The target was the toxin HicA from Candidatus Paceibacterota, in a sequence that may represent one domain of the protein. Its site spanned a helical face, adjoining strands and their loops, and the binder was an antibody Fv. Structures and outcomes alike were computed, and no binding measurement supports them.

Target sequence: MTKRAKRVKKLSTSPENIRFEVLDAILLEHGFICRQPSSGSSHYIYYKKKKQITVPYKRPFIKEVYIKRVRELIEDEKK

Starting design: VH: EVKLLESGGGLVKPGGSLKLSCTASGIKVDDYEMSWVRQIPEKRLEWVASIFMKDKTYYPDSVAGRFTISRDNVRNILYLQMSSLRSEDTALYYCARYYLETYWGQGTLVTVSS VL: DIVMTQAAFSNPVTLGTSASISCRSTKSLVRNSGNKFLYWYLQKPGQSPQLLIYQASKRASGVPNRFSSSGSGTDFTLRISRVEAEDVGVYYCAQFLQTKTTFGGGTKLEIK

Numbering is sequential along each chain, not an antibody scheme. Initially, the heavy chain met target Ile33, Ile45, Tyr47 and Lys50, the light CDR1 lay against target Asp24 and Leu28, and both chains contacted target Arg35. Each trial mutated the best design so far, called the template, and was compared with it.

In trial 1, heavy D30G + Y99V + L100F seemed to leave predicted affinity intact, and the template was kept. Heavy Gly30 gave up a CDR1 salt bridge to target Lys50. In CDR3, heavy Val99 no longer reached target Lys48, but it and heavy Phe100 still covered target Ile33. Neither lysine contact appeared essential.

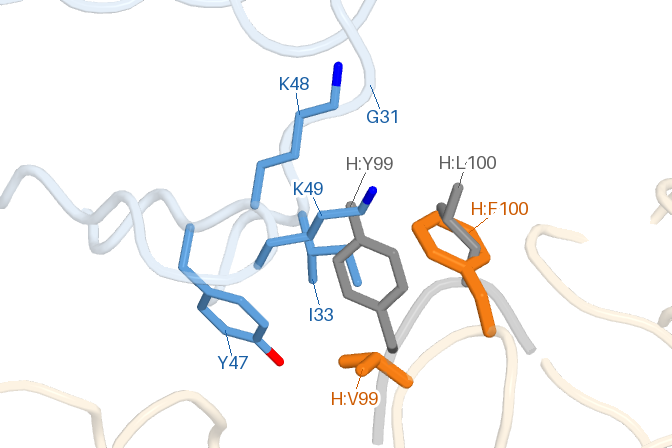
Heavy Y99V and L100F near target Ile33 and Lys48, with old side chains in gray, new ones in orange and target residues in blue. Dashes in these pictures mark polar contacts in a single prediction; some don't hold up in repeat predictions, and the text doesn't count them.

The predicted effect of heavy Y99N + light T99V, in trial 2, was that binding became stronger, and this variant became the template. Light Val99, in CDR3, kept the backbone hydrogen bond to target Gln36 and added packing on target Pro37. Replacing a hydroxyl with a methyl plausibly suited the nonpolar proline ring. Heavy Asn99 only grazed target Ile33, and neither mutation was tested alone.

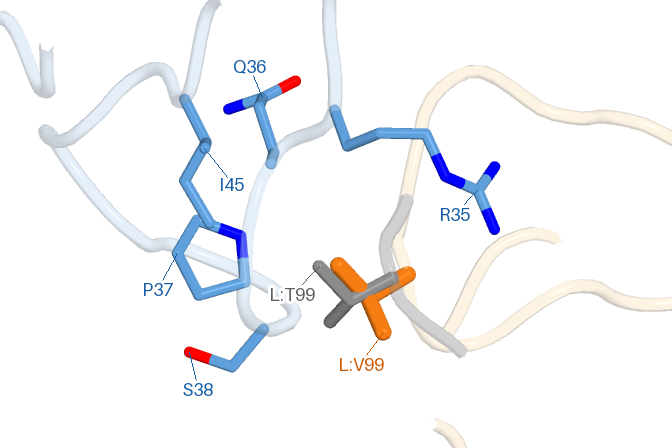
Light T99V beside target Gln36 and Pro37.

In trial 3, the heavy N99D + L100H + light Q98T variant was predicted to bind more tightly and was carried forward. Light Thr98 retained its backbone hydrogen bond to target Arg35 and newly rested against target Ser38 and Ser39, a small polar side chain meeting a polar loop. Heavy His100 exchanged packing on target Ile33 for a hydrogen bond to the target Gly31 backbone, while heavy Asp99 remained marginal. Either new contact may have helped.

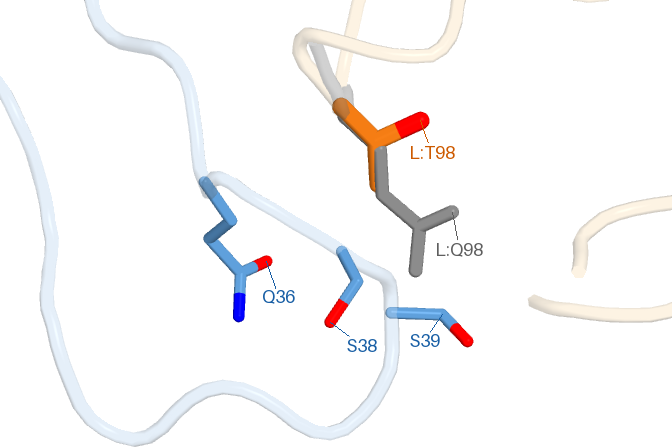
Light Q98T beside target Gln36, Ser38 and Ser39.

Heavy F52A + light F37Y + L97S, in trial 4, seemed to diminish predicted affinity sharply and was discarded. Heavy Phe52, in CDR2, had covered target Arg35, Ile45 and Tyr47, whereas alanine made no lasting contact. That lost surface was a plausible cause, although light Tyr37 also shifted from target Leu28 to Cys34. Light Ser97 preserved the backbone bond to target Gln36.

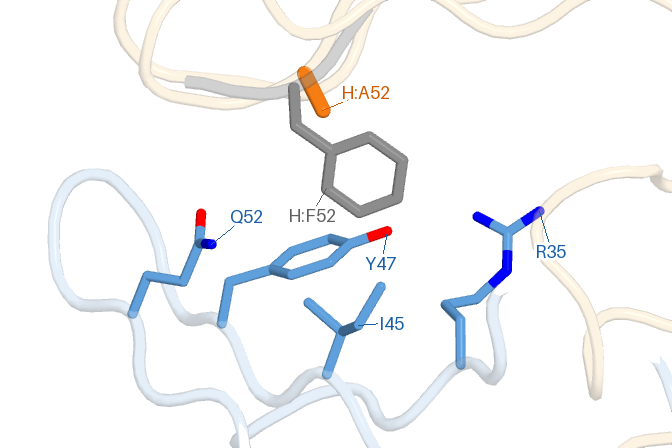
Heavy F52A with target Arg35, Ile45 and Tyr47.

In trial 5, the likely effect of light R31D + F96R + L97I was weaker predicted binding, so the template stood. Light Asp31 turned a salt bridge with target Asp24 into a pairing of like charges, and light Arg96 placed a positive charge beside target Arg35. Both probably introduced repulsion. Light Ile97 kept its backbone bond, but heavy Phe52 lost target Arg35 and Ile45.

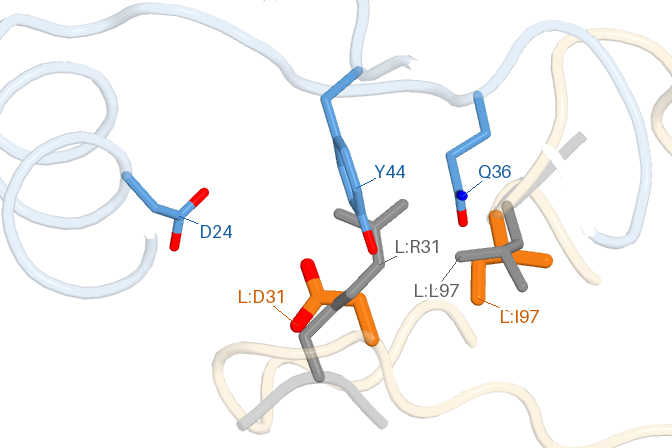
Light R31D and L97I near target Asp24, Gln36 and Tyr44, with the old binder laid onto the new pose.

The heavy H100Y + light F96H variant of trial 6 was predicted to bind about as tightly as the template and was not adopted. Heavy Tyr100 lay against target Gly31 and Ile33, and hydrogen-bonded to the backbone of target Phe32 instead of Gly31, apparently an even exchange. Light His96 maintained the backbone bond to target Arg35.

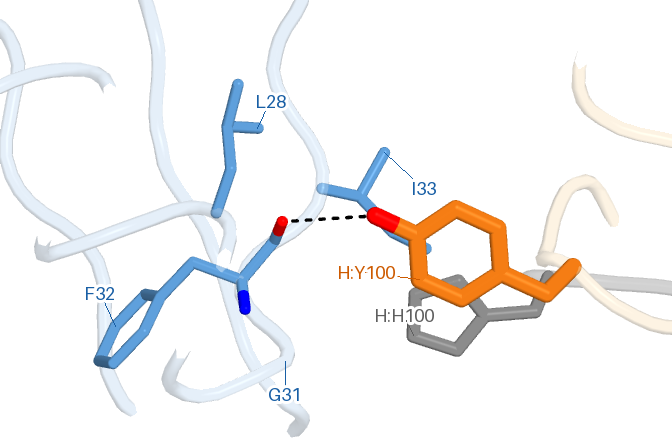
Heavy H100Y near target Gly31, Phe32 and Ile33.

In trial 7, heavy E33N + Y98E + light V99R seemed to reduce predicted affinity and was dropped. Heavy Asn33 still touched target Tyr47 but lost the hydrogen bond to it and the salt bridge to target Arg35. Heavy Glu98 formed its own bridge to that arginine, leaving target Ile33. Light Arg99 lay against target Arg35, abandoning Gln36 and Pro37, and the pose shifted. A long, charged side chain may have fitted poorly where valine had met the loop.

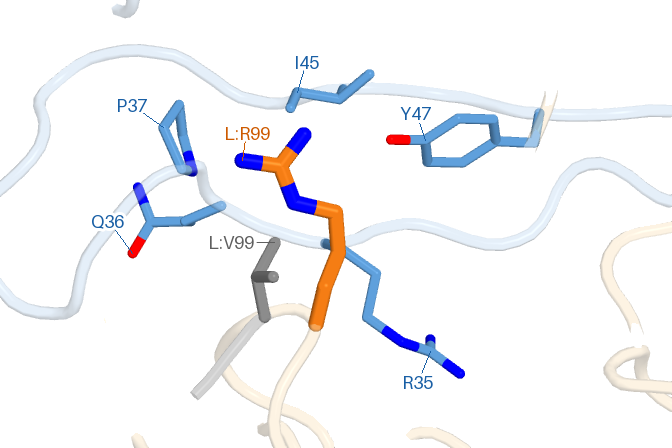
Light V99R near target Arg35, Gln36 and Pro37.

The computed effect of heavy K54N + light F96H, in trial 8, was that binding became neither stronger nor weaker, and the template was retained. Heavy Asn54 contacted target Gln52 as the lysine had, and light His96 again held the backbone bond to target Arg35. Both substitutions appeared to be tolerated.

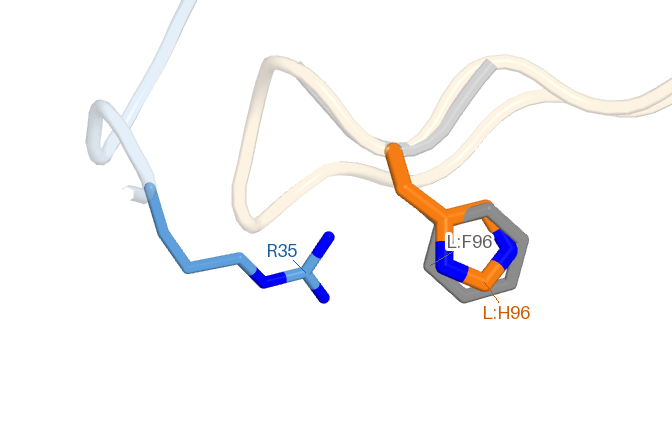
Light F96H beside target Arg35.

In trial 9, the light F96H + V99G variant was predicted to bind far less tightly and was rejected. Light Gly99 lost both target Gln36 and Pro37, light His96 touched target Arg35 without its backbone bond, and the pose moved. Because F96H had twice been tolerated, glycine was the likelier cause, perhaps by removing packing and loosening CDR3.

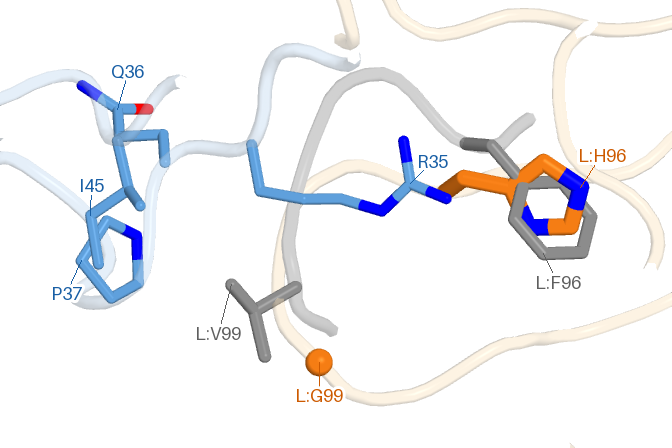
Light F96H and V99G near target Arg35, Gln36 and Pro37.

Heavy M53Q + K54H + light S33W, in trial 10, seemed to lower predicted affinity and was not kept. Heavy Gln53 extended from target Tyr47 to Lys49 and Lys50, hydrogen-bonding to the Lys49 backbone, while heavy His54 only brushed target Gln52 and Lys50. Light Trp33 left target Ala25 for a broader patch and a hydrogen bond to target Asp24. These gains may have come at the expense of fit elsewhere, since heavy Phe52 lost target Ile45 and heavy Tyr58 lost target Pro37.

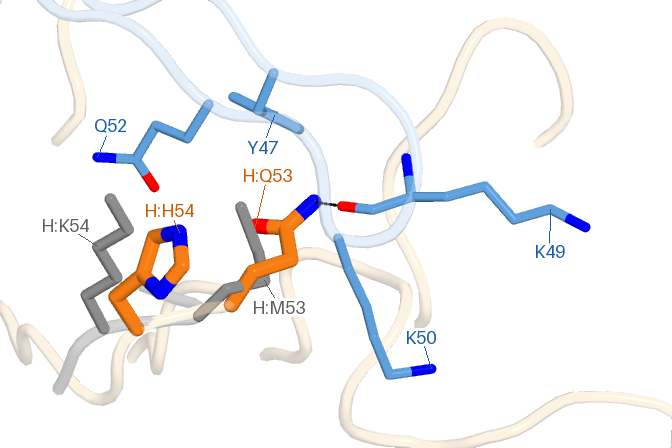
Heavy M53Q and K54H near target Tyr47, Lys49, Lys50 and Gln52.

In trial 11, the likely effect of heavy E33L + K54N + light G34R was stronger predicted binding, and the variant became the template. Where glycine had made no stable contact, light Arg34 lay against target Ala25 and formed a salt bridge with target Glu29, despite nearby target Arg7. Heavy Leu33 gave up the glutamate's salt bridge and hydrogen bond but offered a nonpolar surface to target Tyr47. Heavy Asn54 stayed on target Gln52, and heavy Asp31 gained a backbone bond to target Lys50. K54N had appeared in a neutral trial, which pointed to the other mutations without separating them.

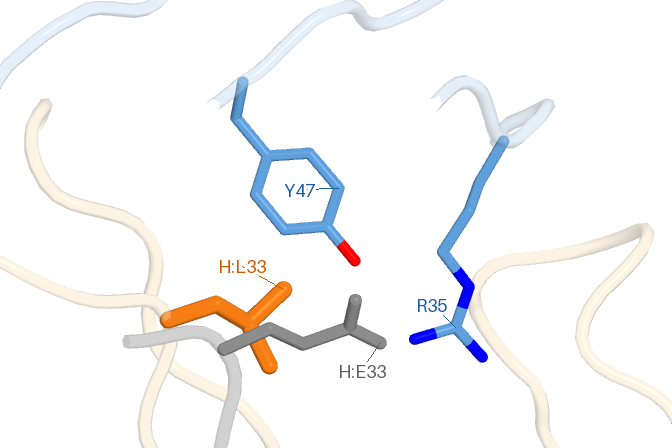
Heavy E33L beside target Arg35 and Tyr47.

The heavy D99N + light F96D + L97T variant of trial 12 was predicted to bind much less tightly and was discarded. Light Asp96 gained a salt bridge to target Arg35, but both it and light Thr98 lost their backbone bonds to that residue. Charge pairing apparently could not replace them or the aromatic ring. Heavy Asn99 loosened contact with target Ile33, and light Thr97 kept its bond to target Gln36.

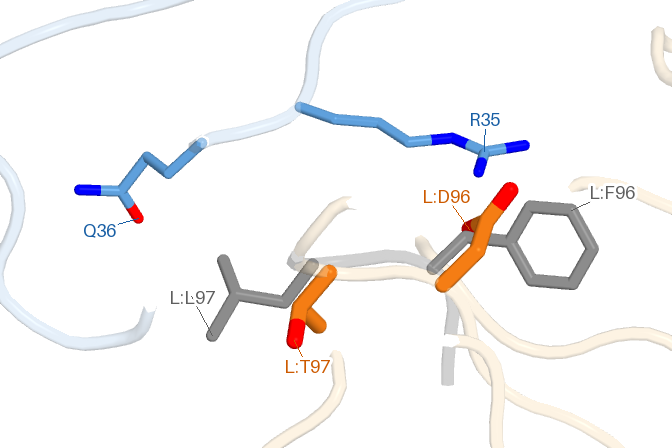
Light F96D and L97T beside target Arg35 and Gln36.

In trial 13, heavy H100V + light F37I seemed to diminish predicted affinity greatly, leaving the template in place. Heavy Val100 still contacted target Ile33, although heavy Asp99 no longer did, and light Ile37 lost only a marginal contact with target Cys34. These small changes did not explain so large a loss.

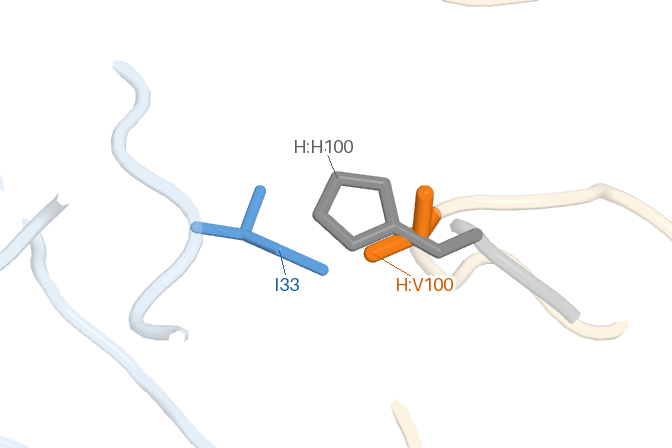
Heavy H100V beside target Ile33.

The predicted effect of heavy L33F + light R31L + N35V, in trial 14, was that binding became much weaker, and the variant was dropped. Light Leu31 lay against target Phe20 and Tyr44 but lost the hydrogen bond to target Gln36, and light Val35 lost the one to target Asp24. Nonpolar side chains could supply neither bond, which probably contributed. The bulkier heavy Phe33 reached target Arg35 as well as Tyr47.

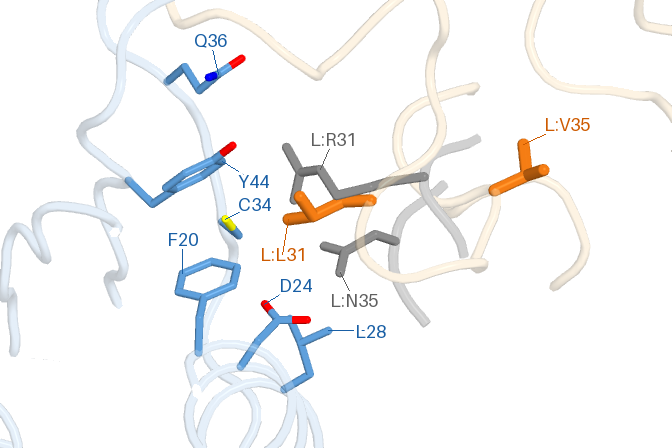
Light R31L and N35V near target Phe20, Asp24, Gln36 and Tyr44.

In trial 15, the light R34E + L97F + T98D variant was predicted to bind far less tightly and was rejected. Light Glu34 lost target Ala25 and the salt bridge to Glu29, as would be expected of an acid facing an acid. Light Asp98 gained a hydrogen bond to the target Ser39 backbone and light Phe97 held target Gln36, but light Phe96 lost its bond to target Arg35.

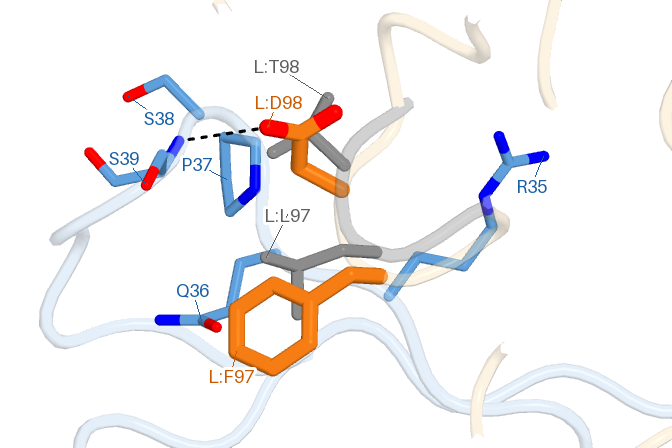
Light T98D and L97F along the target segment from Arg35 to Ser39.

Heavy N54D + light F96H + T101D, in trial 16, seemed to leave predicted affinity unchanged, and the template was kept. Heavy Asp54 added a hydrogen bond to target Gln52, and light Asp101 converted a hydrogen bond with target Arg35 into a salt bridge. Light His96 and Val99, however, lost their backbone bonds to that arginine, possibly cancelling the gains.

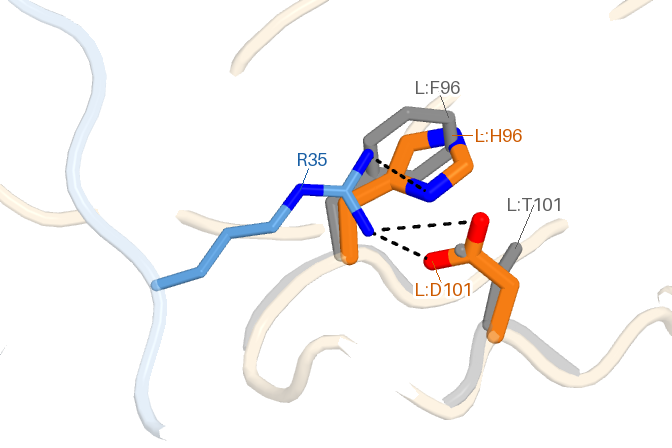
Light F96H and T101D beside target Arg35.

In trial 17, the likely effect of heavy H100P + light R34K + L97N was weaker predicted binding, and the variant was not adopted. Light Lys34 kept the positive charge but scarcely reached target Glu29, suggesting that arginine's length and broad head mattered. Heavy Pro100 largely withdrew from target Ile33, while light Asn97 preserved its backbone bond.

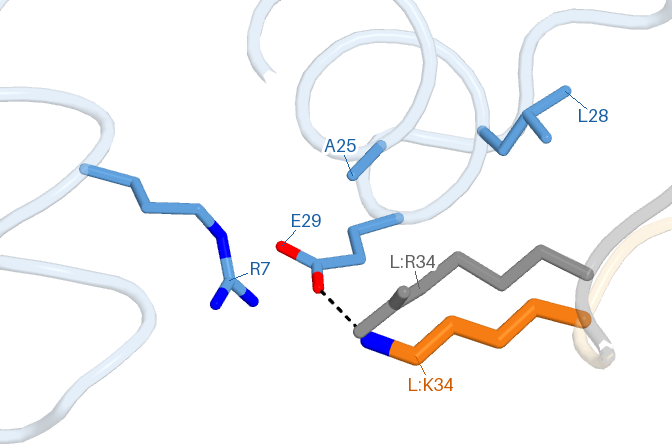
Light R34K near target Arg7, Ala25 and Glu29.

The heavy N54A + light F96N variant of trial 18 was predicted to bind less tightly and was discarded. Heavy Ala54 hardly reached target Gln52, and neighboring heavy Met53 lost its backbone bond there. Light Asn96 still touched target Arg35 but no longer bonded to it. Both smaller side chains may have left their partners poorly supported.

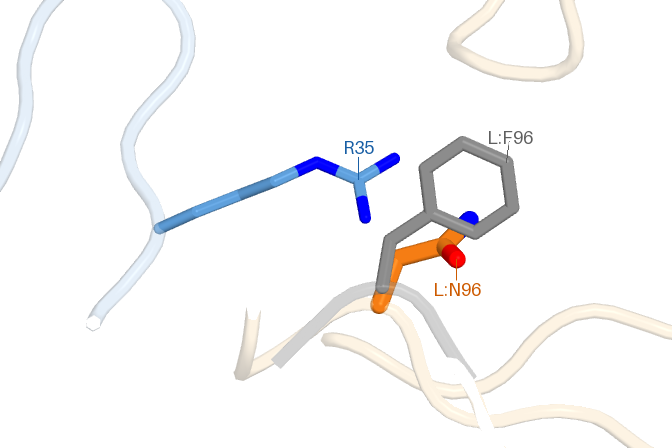
Light F96N beside target Arg35.

The best design was that of trial 11, carrying heavy E33L + K54N + Y99D + L100H and light G34R + Q98T + T99V. It was predicted to bind far more strongly than the starting design, with a confidently modelled interface.

Final design: VH: EVKLLESGGGLVKPGGSLKLSCTASGIKVDDYLMSWVRQIPEKRLEWVASIFMNDKTYYPDSVAGRFTISRDNVRNILYLQMSSLRSEDTALYYCARYDHETYWGQGTLVTVSS VL: DIVMTQAAFSNPVTLGTSASISCRSTKSLVRNSRNKFLYWYLQKPGQSPQLLIYQASKRASGVPNRFSSSGSGTDFTLRISRVEAEDVGVYYCAQFLTVKTTFGGGTKLEIK

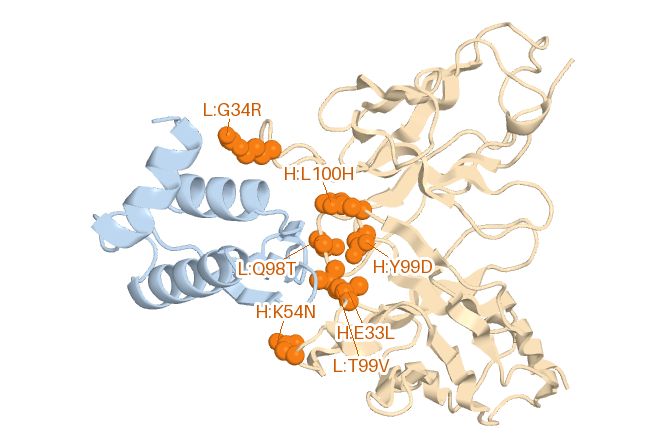
The final complex, with the target in pale blue, the binder in pale orange and side chains that differ from the start as orange spheres.

Because mutations were combined, preferences at single positions remained inferences. The predictions favored a light CDR3 that held target Arg35 and Gln36 through backbone bonds, with phenylalanine or histidine at light 96, threonine at light 98 beside the target serines, and valine at light 99 against target Pro37. Light 97 kept its backbone bond with every side chain tried, although all those variants fared worse than their templates. Target Ile45 and Tyr47 favored nonpolar cover from heavy Phe52, Leu33 and Met53, while a polar residue at heavy 54 suited target Gln52 and a ring such as histidine at heavy 100 suited target Ile33. The acidic helical face favored arginine at light 34 and hydrogen-bond donors at light 31 and 35.

The predictions argued against acids at light 31 or 34, glycine or arginine at light 99, non-aromatic residues at light 96, and replacing heavy Phe52 or light Phe37. New salt bridges to target Arg35 brought no predicted gain when backbone bonds to that segment were lost.